The target is a putative XRE-family transcriptional regulator from Actinomycetes.

Target sequence: MAPPGIGRLIRLARQRRGLSQYQVADALASCSGNHCVDRNRVARWERGGRVPDPYWRHWLGLVLELPRGRLDQAARISYAQRDYYGRIRR

Starting binder sequence: MPYPYFTDPEGEEEFYRNRREAQRRLRELEAKAASGELTALERQQLEGLREILRDYEEYFRRN

Here is the predicted structure of the unmutated complex.
Amino acid sequence: MAPPGIGRLIRLARQRRGLSQYQVADALASCSGNHCVDRNRVARWERGGRVPDPYWRHWLGLVLELPRGRLDQAARISYAQRDYYGRIRR
Amino acid sequence: MPYPYFTDPEGEEEFYRNRREAQRRLRELEAKAASGELTALERQQLEGLREILRDYEEYFRRN
């Protein structure tokens, strides 16, 4: 089985800890001091609609108790599975 | 400028917005630390922000 992309990794880690997407968003806001994160953003990360950037990967590692390197590897997998430049839509 | 971690203009904007917010908050916490009154949470945030900004510097160095 191929290693998971970051969305699946986030979902599995959250579910293992018994946390809702709302609870993850709240924890991210609290530990970062940055409240520009809500349940919808977490859901979008989990379904693969967005790869969280290095900023949010740091806080996700603390909240989900995942090594930062694991999240970074999963992000690289997700980018390899996607169109790097989805900017041709205008 | 191609950037391997974003797939659309919205992601690119978020990347730079998050970098600016990290810089803003770091300056704020460093100023507060000069008075000697950071909480434990604020110390965790300060250390995290230093690491985050080092990550951004590495991205720019590689690209």

All structures and effects on binding described here were predicted by computation, and none was measured.

## Variant 1: positions 6, 12 and 55

Mutating the binder's phenylalanine 6 to proline, glutamate 12 to glutamine and aspartate 55 to glutamate gave a variant that ranked higher than the starting design. It became the parent for further mutations.

In the N-terminal loop, Phe6 had grazed target Tyr84, whereas Pro6 lay lightly against target Asp53, Pro54 and Tyr79. Position 12 had no stable contact either way, and Glu55 in helix 2 kept the salt bridge to target Arg68. The binder shifted, bringing its Pro2 and Pro4 onto target Arg76. This comparison could not apportion the gain among the mutations.

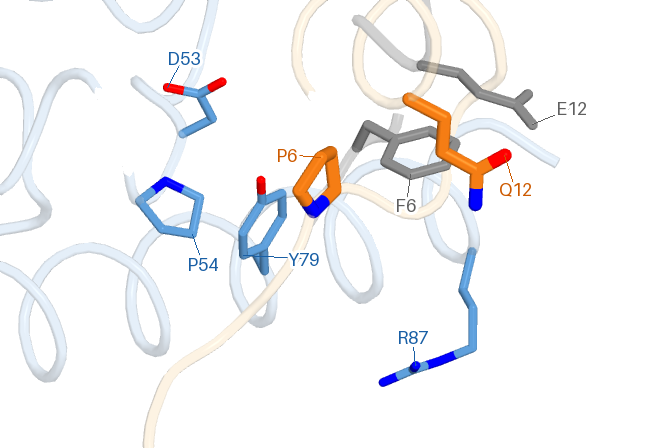
Phenylalanine 6 to proline and glutamate 12 to glutamine near target Asp53, Pro54, Tyr79 and Arg87, with old side chains gray, new ones orange and target residues blue. Only one of the repeated predictions is pictured each time, with dashes for its possible hydrogen bonds; the text follows the consensus of the predictions, so the two can differ.

## Variant 2: position 3

With tyrosine 3 changed to serine, the binder was more likely to bind, by the model, and this variant became the parent. Tyr3 had rested against target Pro54 and Asp72, while Ser3 only brushed target Arg76 and Tyr79. Since less contact did better, a small residue may have let the loop settle more comfortably.

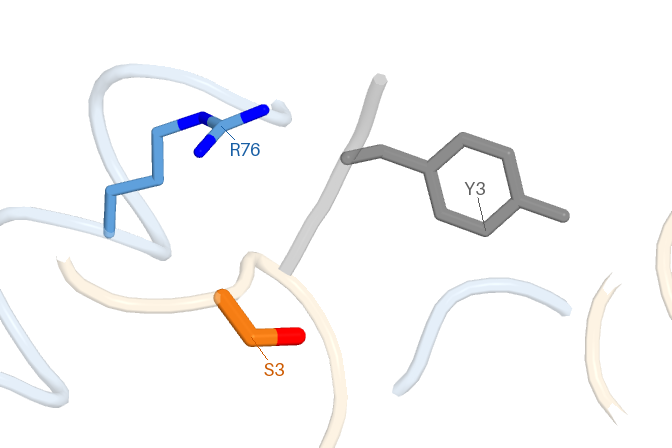
Tyrosine 3 to serine near target Arg76, with the old binder laid onto the new pose.

## Variant 3: positions 15, 51 and 55

Phenylalanine 15 to tyrosine, glutamate 51 to aspartate and glutamate 55 to isoleucine together ranked far lower, and the parent was kept. In helix 1, Tyr15 retained contact with target Pro54 but not Asp53. The shorter Asp51 hardly reached target His58. Ile55 lay against target Pro54 and Arg68, but could not form a salt bridge. Any of these losses could have contributed.

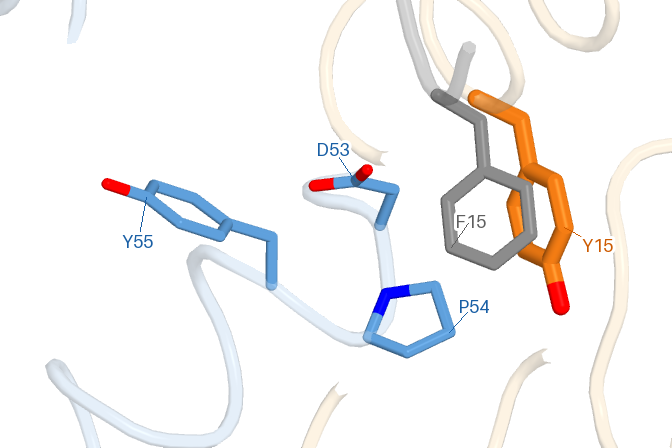
Phenylalanine 15 to tyrosine beside target Asp53, Pro54 and Tyr55.

## Variant 4: positions 5, 49 and 55

A variant combining tyrosine 5 to tryptophan, leucine 49 to alanine and glutamate 55 to alanine ranked lower and was dropped. Trp5 left target Pro54 and only skimmed Tyr79. The alanines removed helix 2's contact from Leu49 to target Trp59 and its salt bridge to target Arg68. The binder's loop also lost its backbone hydrogen bonds, from Pro2 to target Arg76 and from Pro4 to target Arg57.

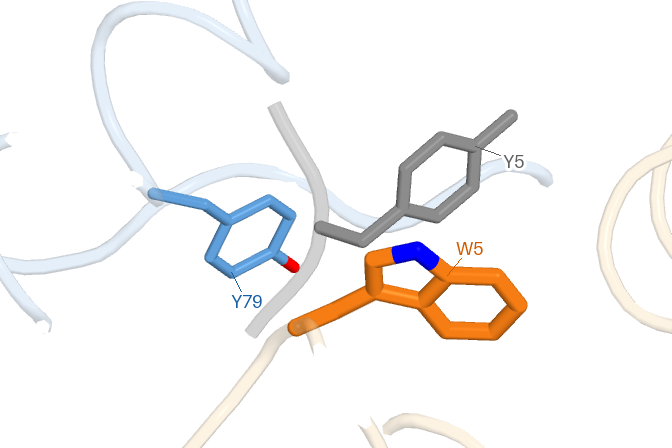
Tyrosine 5 to tryptophan near target Tyr79, with the old binder laid onto the new pose.

## Variant 5: positions 1, 15 and 21

Changing methionine 1 to tryptophan, phenylalanine 15 to arginine and glutamate 21 to glutamine made the binder much less likely to bind, by the model. The parent stayed. Position 1 still had no stable contact, and Gln21 met target Asn34 as Glu21 had. Arg15, however, lost the ring's contacts with target Asp53 and Pro54, and the loop's backbone hydrogen bonds disappeared. Replacing the ring was the likeliest cause, though it was not tested alone.

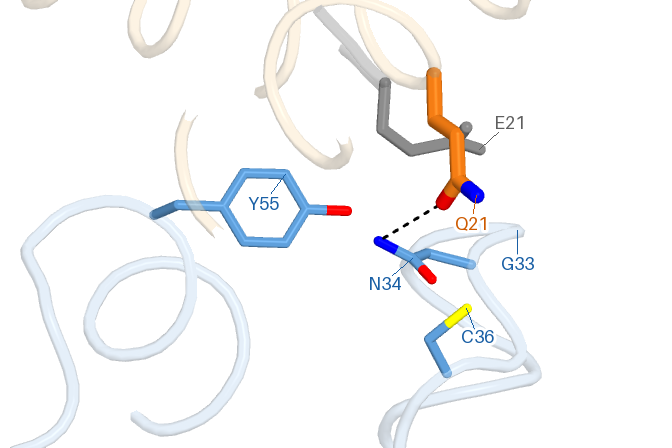
Glutamate 21 to glutamine among target Gly33, Asn34, Cys36 and Tyr55.

## Variant 6: positions 8, 45 and 56

Aspartate 8 to glutamate, glutamine 45 to isoleucine and tyrosine 56 to histidine left the design far below the parent in rank, and none was retained. Glu8 formed its salt bridge with target Arg82 instead of Arg50, close to the like charge of target Asp83. Ile45 still met target Ser32, but had no polar group to replace glutamine's hydrogen bond to the backbone of target Ser30. Position 56 remained marginal to the interface.

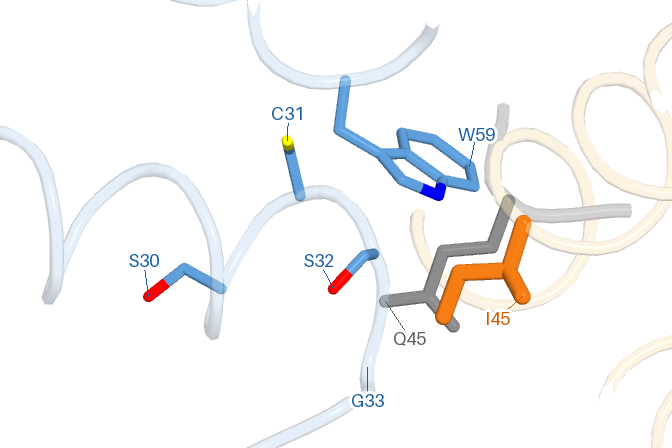
Glutamine 45 to isoleucine beside target Ser30, Cys31, Ser32, Gly33 and Trp59.

## Variant 7: position 55

Returning glutamate 55 to aspartate ranked far lower, so the glutamate stayed. Both acids formed a salt bridge with target Arg68, but with aspartate the binder's Glu10, Phe15 and Glu21 lost close contact with target Arg50, Asp53 and Asn34, respectively. Glutamate's extra methylene may have let it reach the arginine without pulling helix 1 out of place.

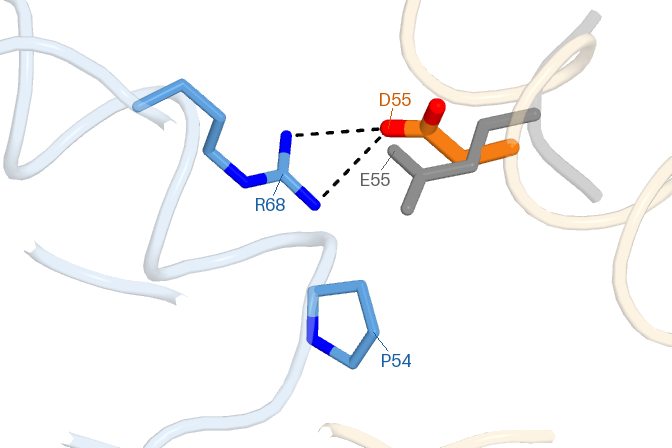
Glutamate 55 to aspartate near target Pro54 and Arg68.

## Variant 8: positions 6, 15 and 48

The model judged binding less likely after proline 6 to isoleucine, phenylalanine 15 to valine and glycine 48 to leucine, and the parent was unchanged. Leu48 filled space against target His58, Trp59 and Leu62, where glycine had made little contact. However, Ile6 lost target Tyr79, Val15 lost target Asp53 and Pro54, and the loop's backbone hydrogen bonds broke. These losses could have masked a benefit from the leucine.

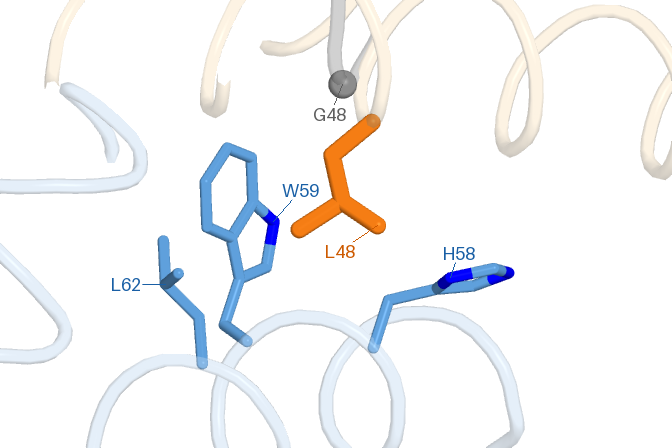
Glycine 48 to leucine against target His58, Trp59 and Leu62.

## Variant 9: positions 14, 15 and 51

Glutamate 14 to glycine, phenylalanine 15 to asparagine and glutamate 51 to aspartate produced a much lower-ranking variant, which was discarded. Gly14 gave up a salt bridge to target Arg41, and glycine also tends to destabilize helices. Asn15 made only faint contact with target Asp53 and Pro54, as did Asp51 with target His58. Every mutation shortened an interface side chain, and their effects could not be separated.

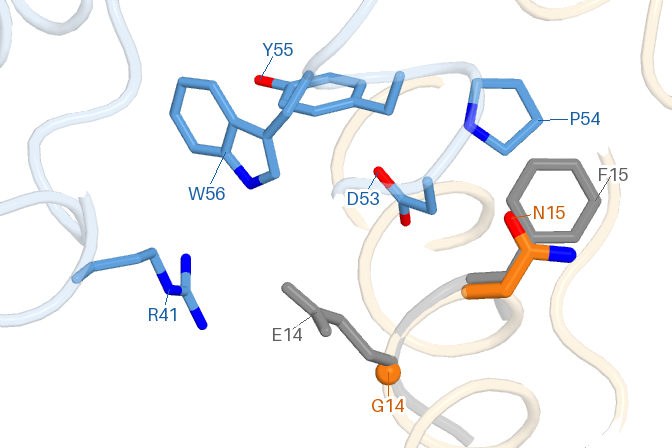
Phenylalanine 15 to asparagine and glutamate 14 to glycine near target Arg41, Asp53, Pro54, Tyr55 and Trp56.

## Variant 10: positions 1, 19 and 33

After methionine 1 to asparagine, arginine 19 to tyrosine and alanine 33 to glutamate, the rank was about the same, and the parent stood. None of these positions held a stable target contact before or after, which probably explained the tolerance.

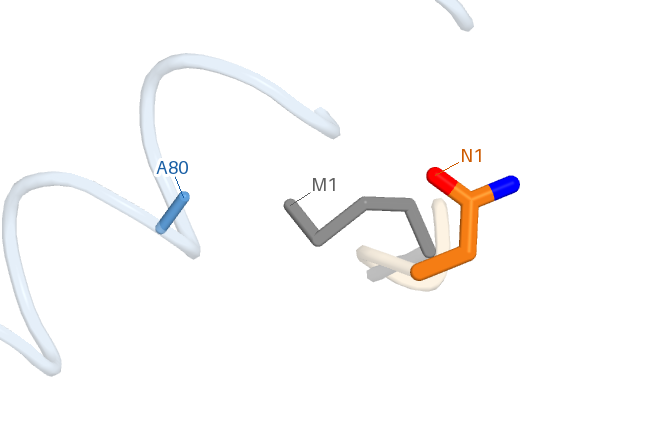
Methionine 1 to asparagine near target Ala80.

## Variant 11: position 45

Glutamine 45 to histidine ranked lower and was not adopted. His45 kept the contact with target Ser32 and the hydrogen bond to the backbone of Ser30, and added one to the backbone of target Gly33. Meanwhile, the binder's Glu21 and Ala22 came away from target Asn34 and Tyr55. The stiffer ring may have gained its local contacts at the expense of helix 1's fit.

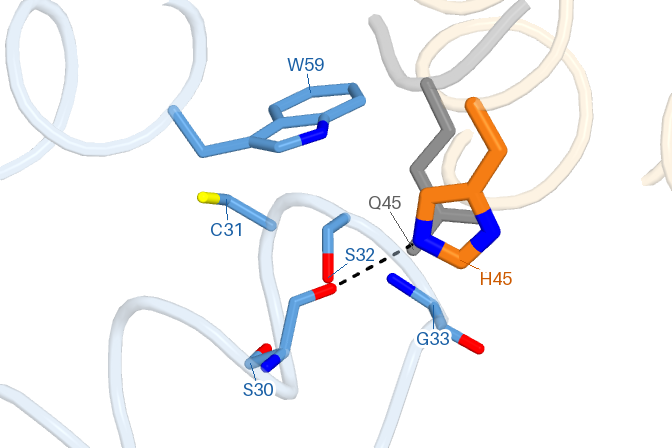
Glutamine 45 to histidine beside target Ser30, Cys31, Ser32, Gly33 and Trp59.

## Variant 12: positions 3, 51 and 56

The binder carrying serine 3 to aspartate, glutamate 51 to aspartate and tyrosine 56 to leucine was far less likely to bind, by the model, and was set aside. Despite its charge, Asp3 made no stable contact with target Arg76, which serine had brushed. Asp51 again fell short of target His58, and Leu56 only grazed target Pro54. These modest contact changes did not readily explain so large a drop.

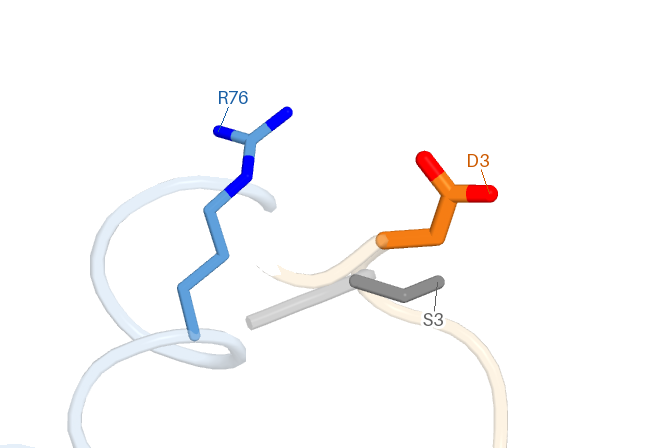
Serine 3 to aspartate near target Arg76.

## Variant 13: positions 5, 14 and 55

Tyrosine 5 to leucine, glutamate 14 to tyrosine and glutamate 55 to serine ranked far below the parent, which was retained. Tyr14 traded a salt bridge for contact with target Arg41, Asp53 and Trp56, including a hydrogen bond to the tryptophan. Ser55 offered target Arg68 a hydrogen bond but no charge. Leu5 lost target Pro54 and, as in the variant with Trp5, the loop's backbone hydrogen bonds were gone.

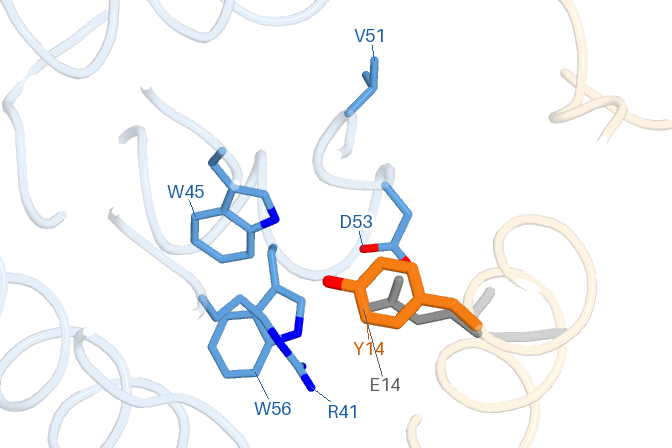
Glutamate 14 to tyrosine among target Arg41, Trp45, Val51, Asp53 and Trp56.

## Variant 14: position 21

On its own, glutamate 21 to tyrosine made binding less likely, by the model, so glutamate remained. Tyr21 kept the contact with target Asn34, reached target Tyr55 and hydrogen-bonded to the backbone of target Gly33. Yet the binder's Leu49 lost target Trp59, suggesting that the added bulk disturbed how helix 2 sat.

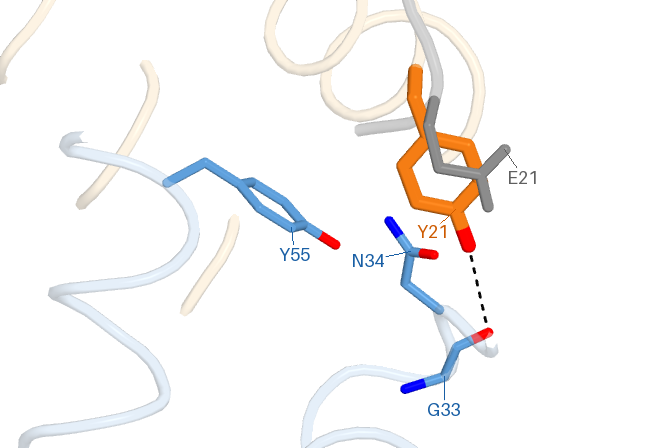
Glutamate 21 to tyrosine beside target Gly33, Asn34 and Tyr55.

## Variant 15: positions 3, 10 and 49

Combining serine 3 to phenylalanine, glutamate 10 to isoleucine and leucine 49 to phenylalanine lowered the rank sharply, and nothing was carried forward. Phe49 met target Tyr55 as well as Trp59, but Ile10 gave up the salt bridge to target Arg50. Phe3 only skimmed target Arg68, and the loop lost its backbone hydrogen bonds. This was consistent with a ring fitting poorly at position 3, without isolating it as the cause.

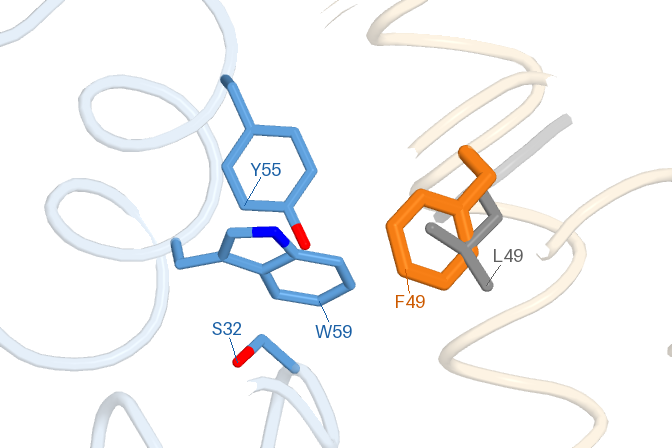
Leucine 49 to phenylalanine near target Ser32, Tyr55 and Trp59.

## Variant 16: position 6

The single mutation proline 6 to tryptophan ranked much lower, and proline was kept. Pro6 had sat against target Tyr79, which the larger Trp6 merely brushed. The binder's Pro2 lost its hydrogen bond to target Arg76, and Pro4 came off target Asp72 and Arg76. Proline's constrained backbone probably held the loop in a shape that supported those contacts.

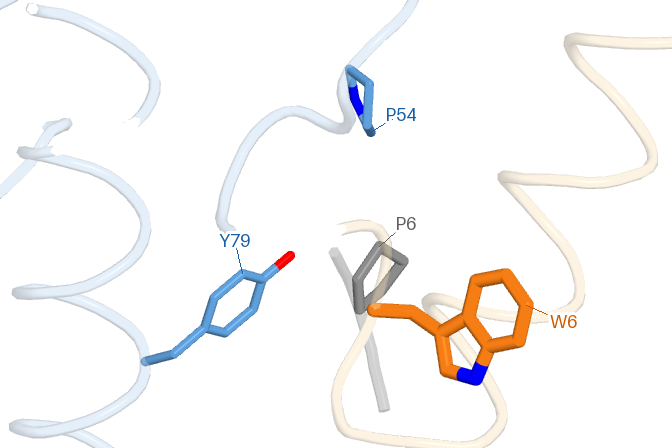
Proline 6 to tryptophan near target Pro54 and Tyr79.

## Variant 17: positions 14, 45 and 51

With glutamate 14 to arginine, glutamine 45 to histidine and glutamate 51 to arginine, the model found binding far less likely. The parent stayed. Arg14 put a positive charge near target Arg50, and the binder's Asp8 and Glu10 both lost their salt bridges to that residue, plausibly through repulsion. Arg51 still lay against target His58. His45 kept its hydrogen bond to the backbone of target Ser30, but had already ranked lower alone.

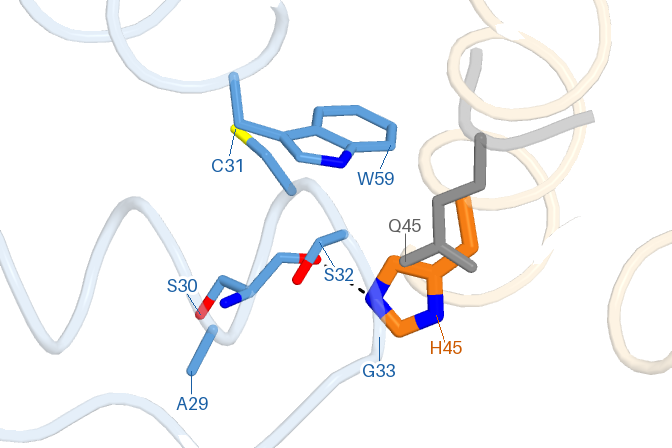
Glutamine 45 to histidine among target Ala29, Ser30, Cys31, Ser32, Gly33 and Trp59.

## Variant 18: position 14

Glutamate 14 to histidine left the rank essentially unchanged and was not carried forward. Glu14 had formed a salt bridge with target Arg41 while sitting near the like charge of target Asp53. His14 touched both only lightly, so losing the attraction and relieving the repulsion may have roughly cancelled.

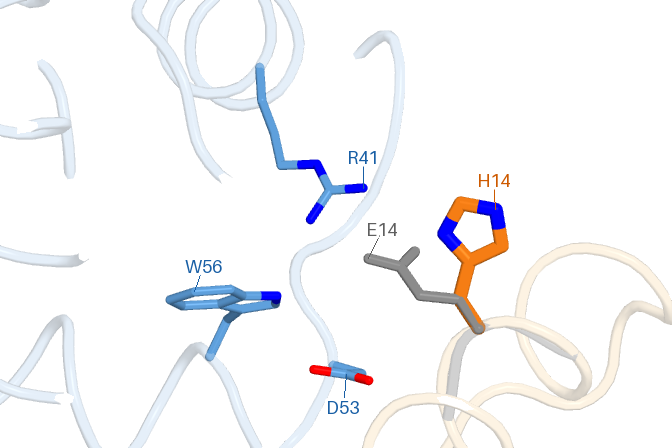
Glutamate 14 to histidine near target Arg41, Asp53 and Trp56.

## What the predictions favor

The best design overall was variant 2, which carried Ser3, Pro6, Gln12 and Glu55. It ranked far higher than the starting design, and its interface was predicted with confidence.

Final binder sequence: MPSPYPTDPEGQEEFYRNRREAQRRLRELEAKAASGELTALERQQLEGLREILREYEEYFRRN

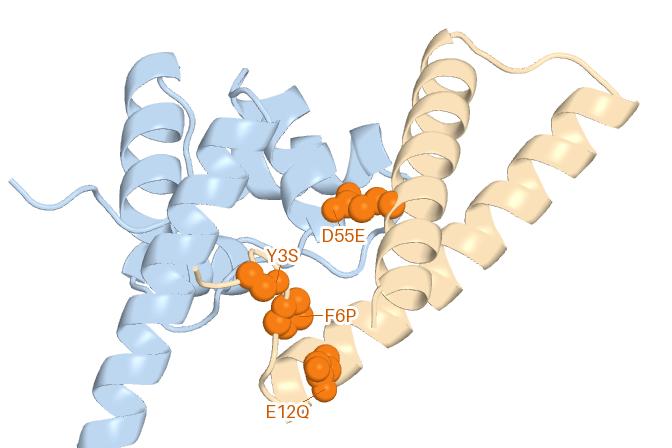
The whole final complex, with the target pale blue, the binder pale orange and side chains that differ from the start as orange spheres.

In the binder's N-terminal loop, the predictions favored a small residue at position 3 and proline at 6, against target Tyr79. The backbones of Pro2 and Pro4 hydrogen-bonded to target Arg76 and Arg57, while Tyr5 covered target Pro54. Many lower-ranking variants lost these hydrogen bonds.

Around helix 1, the favored pattern placed the acidic Asp8 and Glu10 at target Arg50 and the Phe15 ring over target Asp53 and Pro54. Every replacement of Phe15 ranked lower, though always alongside other mutations. The binder's Asn18, hydrogen-bonded to target Asp53, and Ala22, against target Tyr55, were never varied. Position 14 accepted glutamate or histidine.

In helix 2, the clearest preference was for glutamate over aspartate at position 55, opposite target Arg68. Gln45 supplied a flexible polar group for the backbone of target Ser30, and Glu51 had the length to reach target His58. The hydrophobic Leu49 met target Trp59, and the untested Ile52 lay against target Tyr55, His58 and Trp59.

The predictions argued against large rings at binder positions 3 and 6 and, less firmly, against positive charge near target Arg50. They also disfavored tyrosine at 21 and histidine at 45, each of which added local contacts while loosening the fit elsewhere.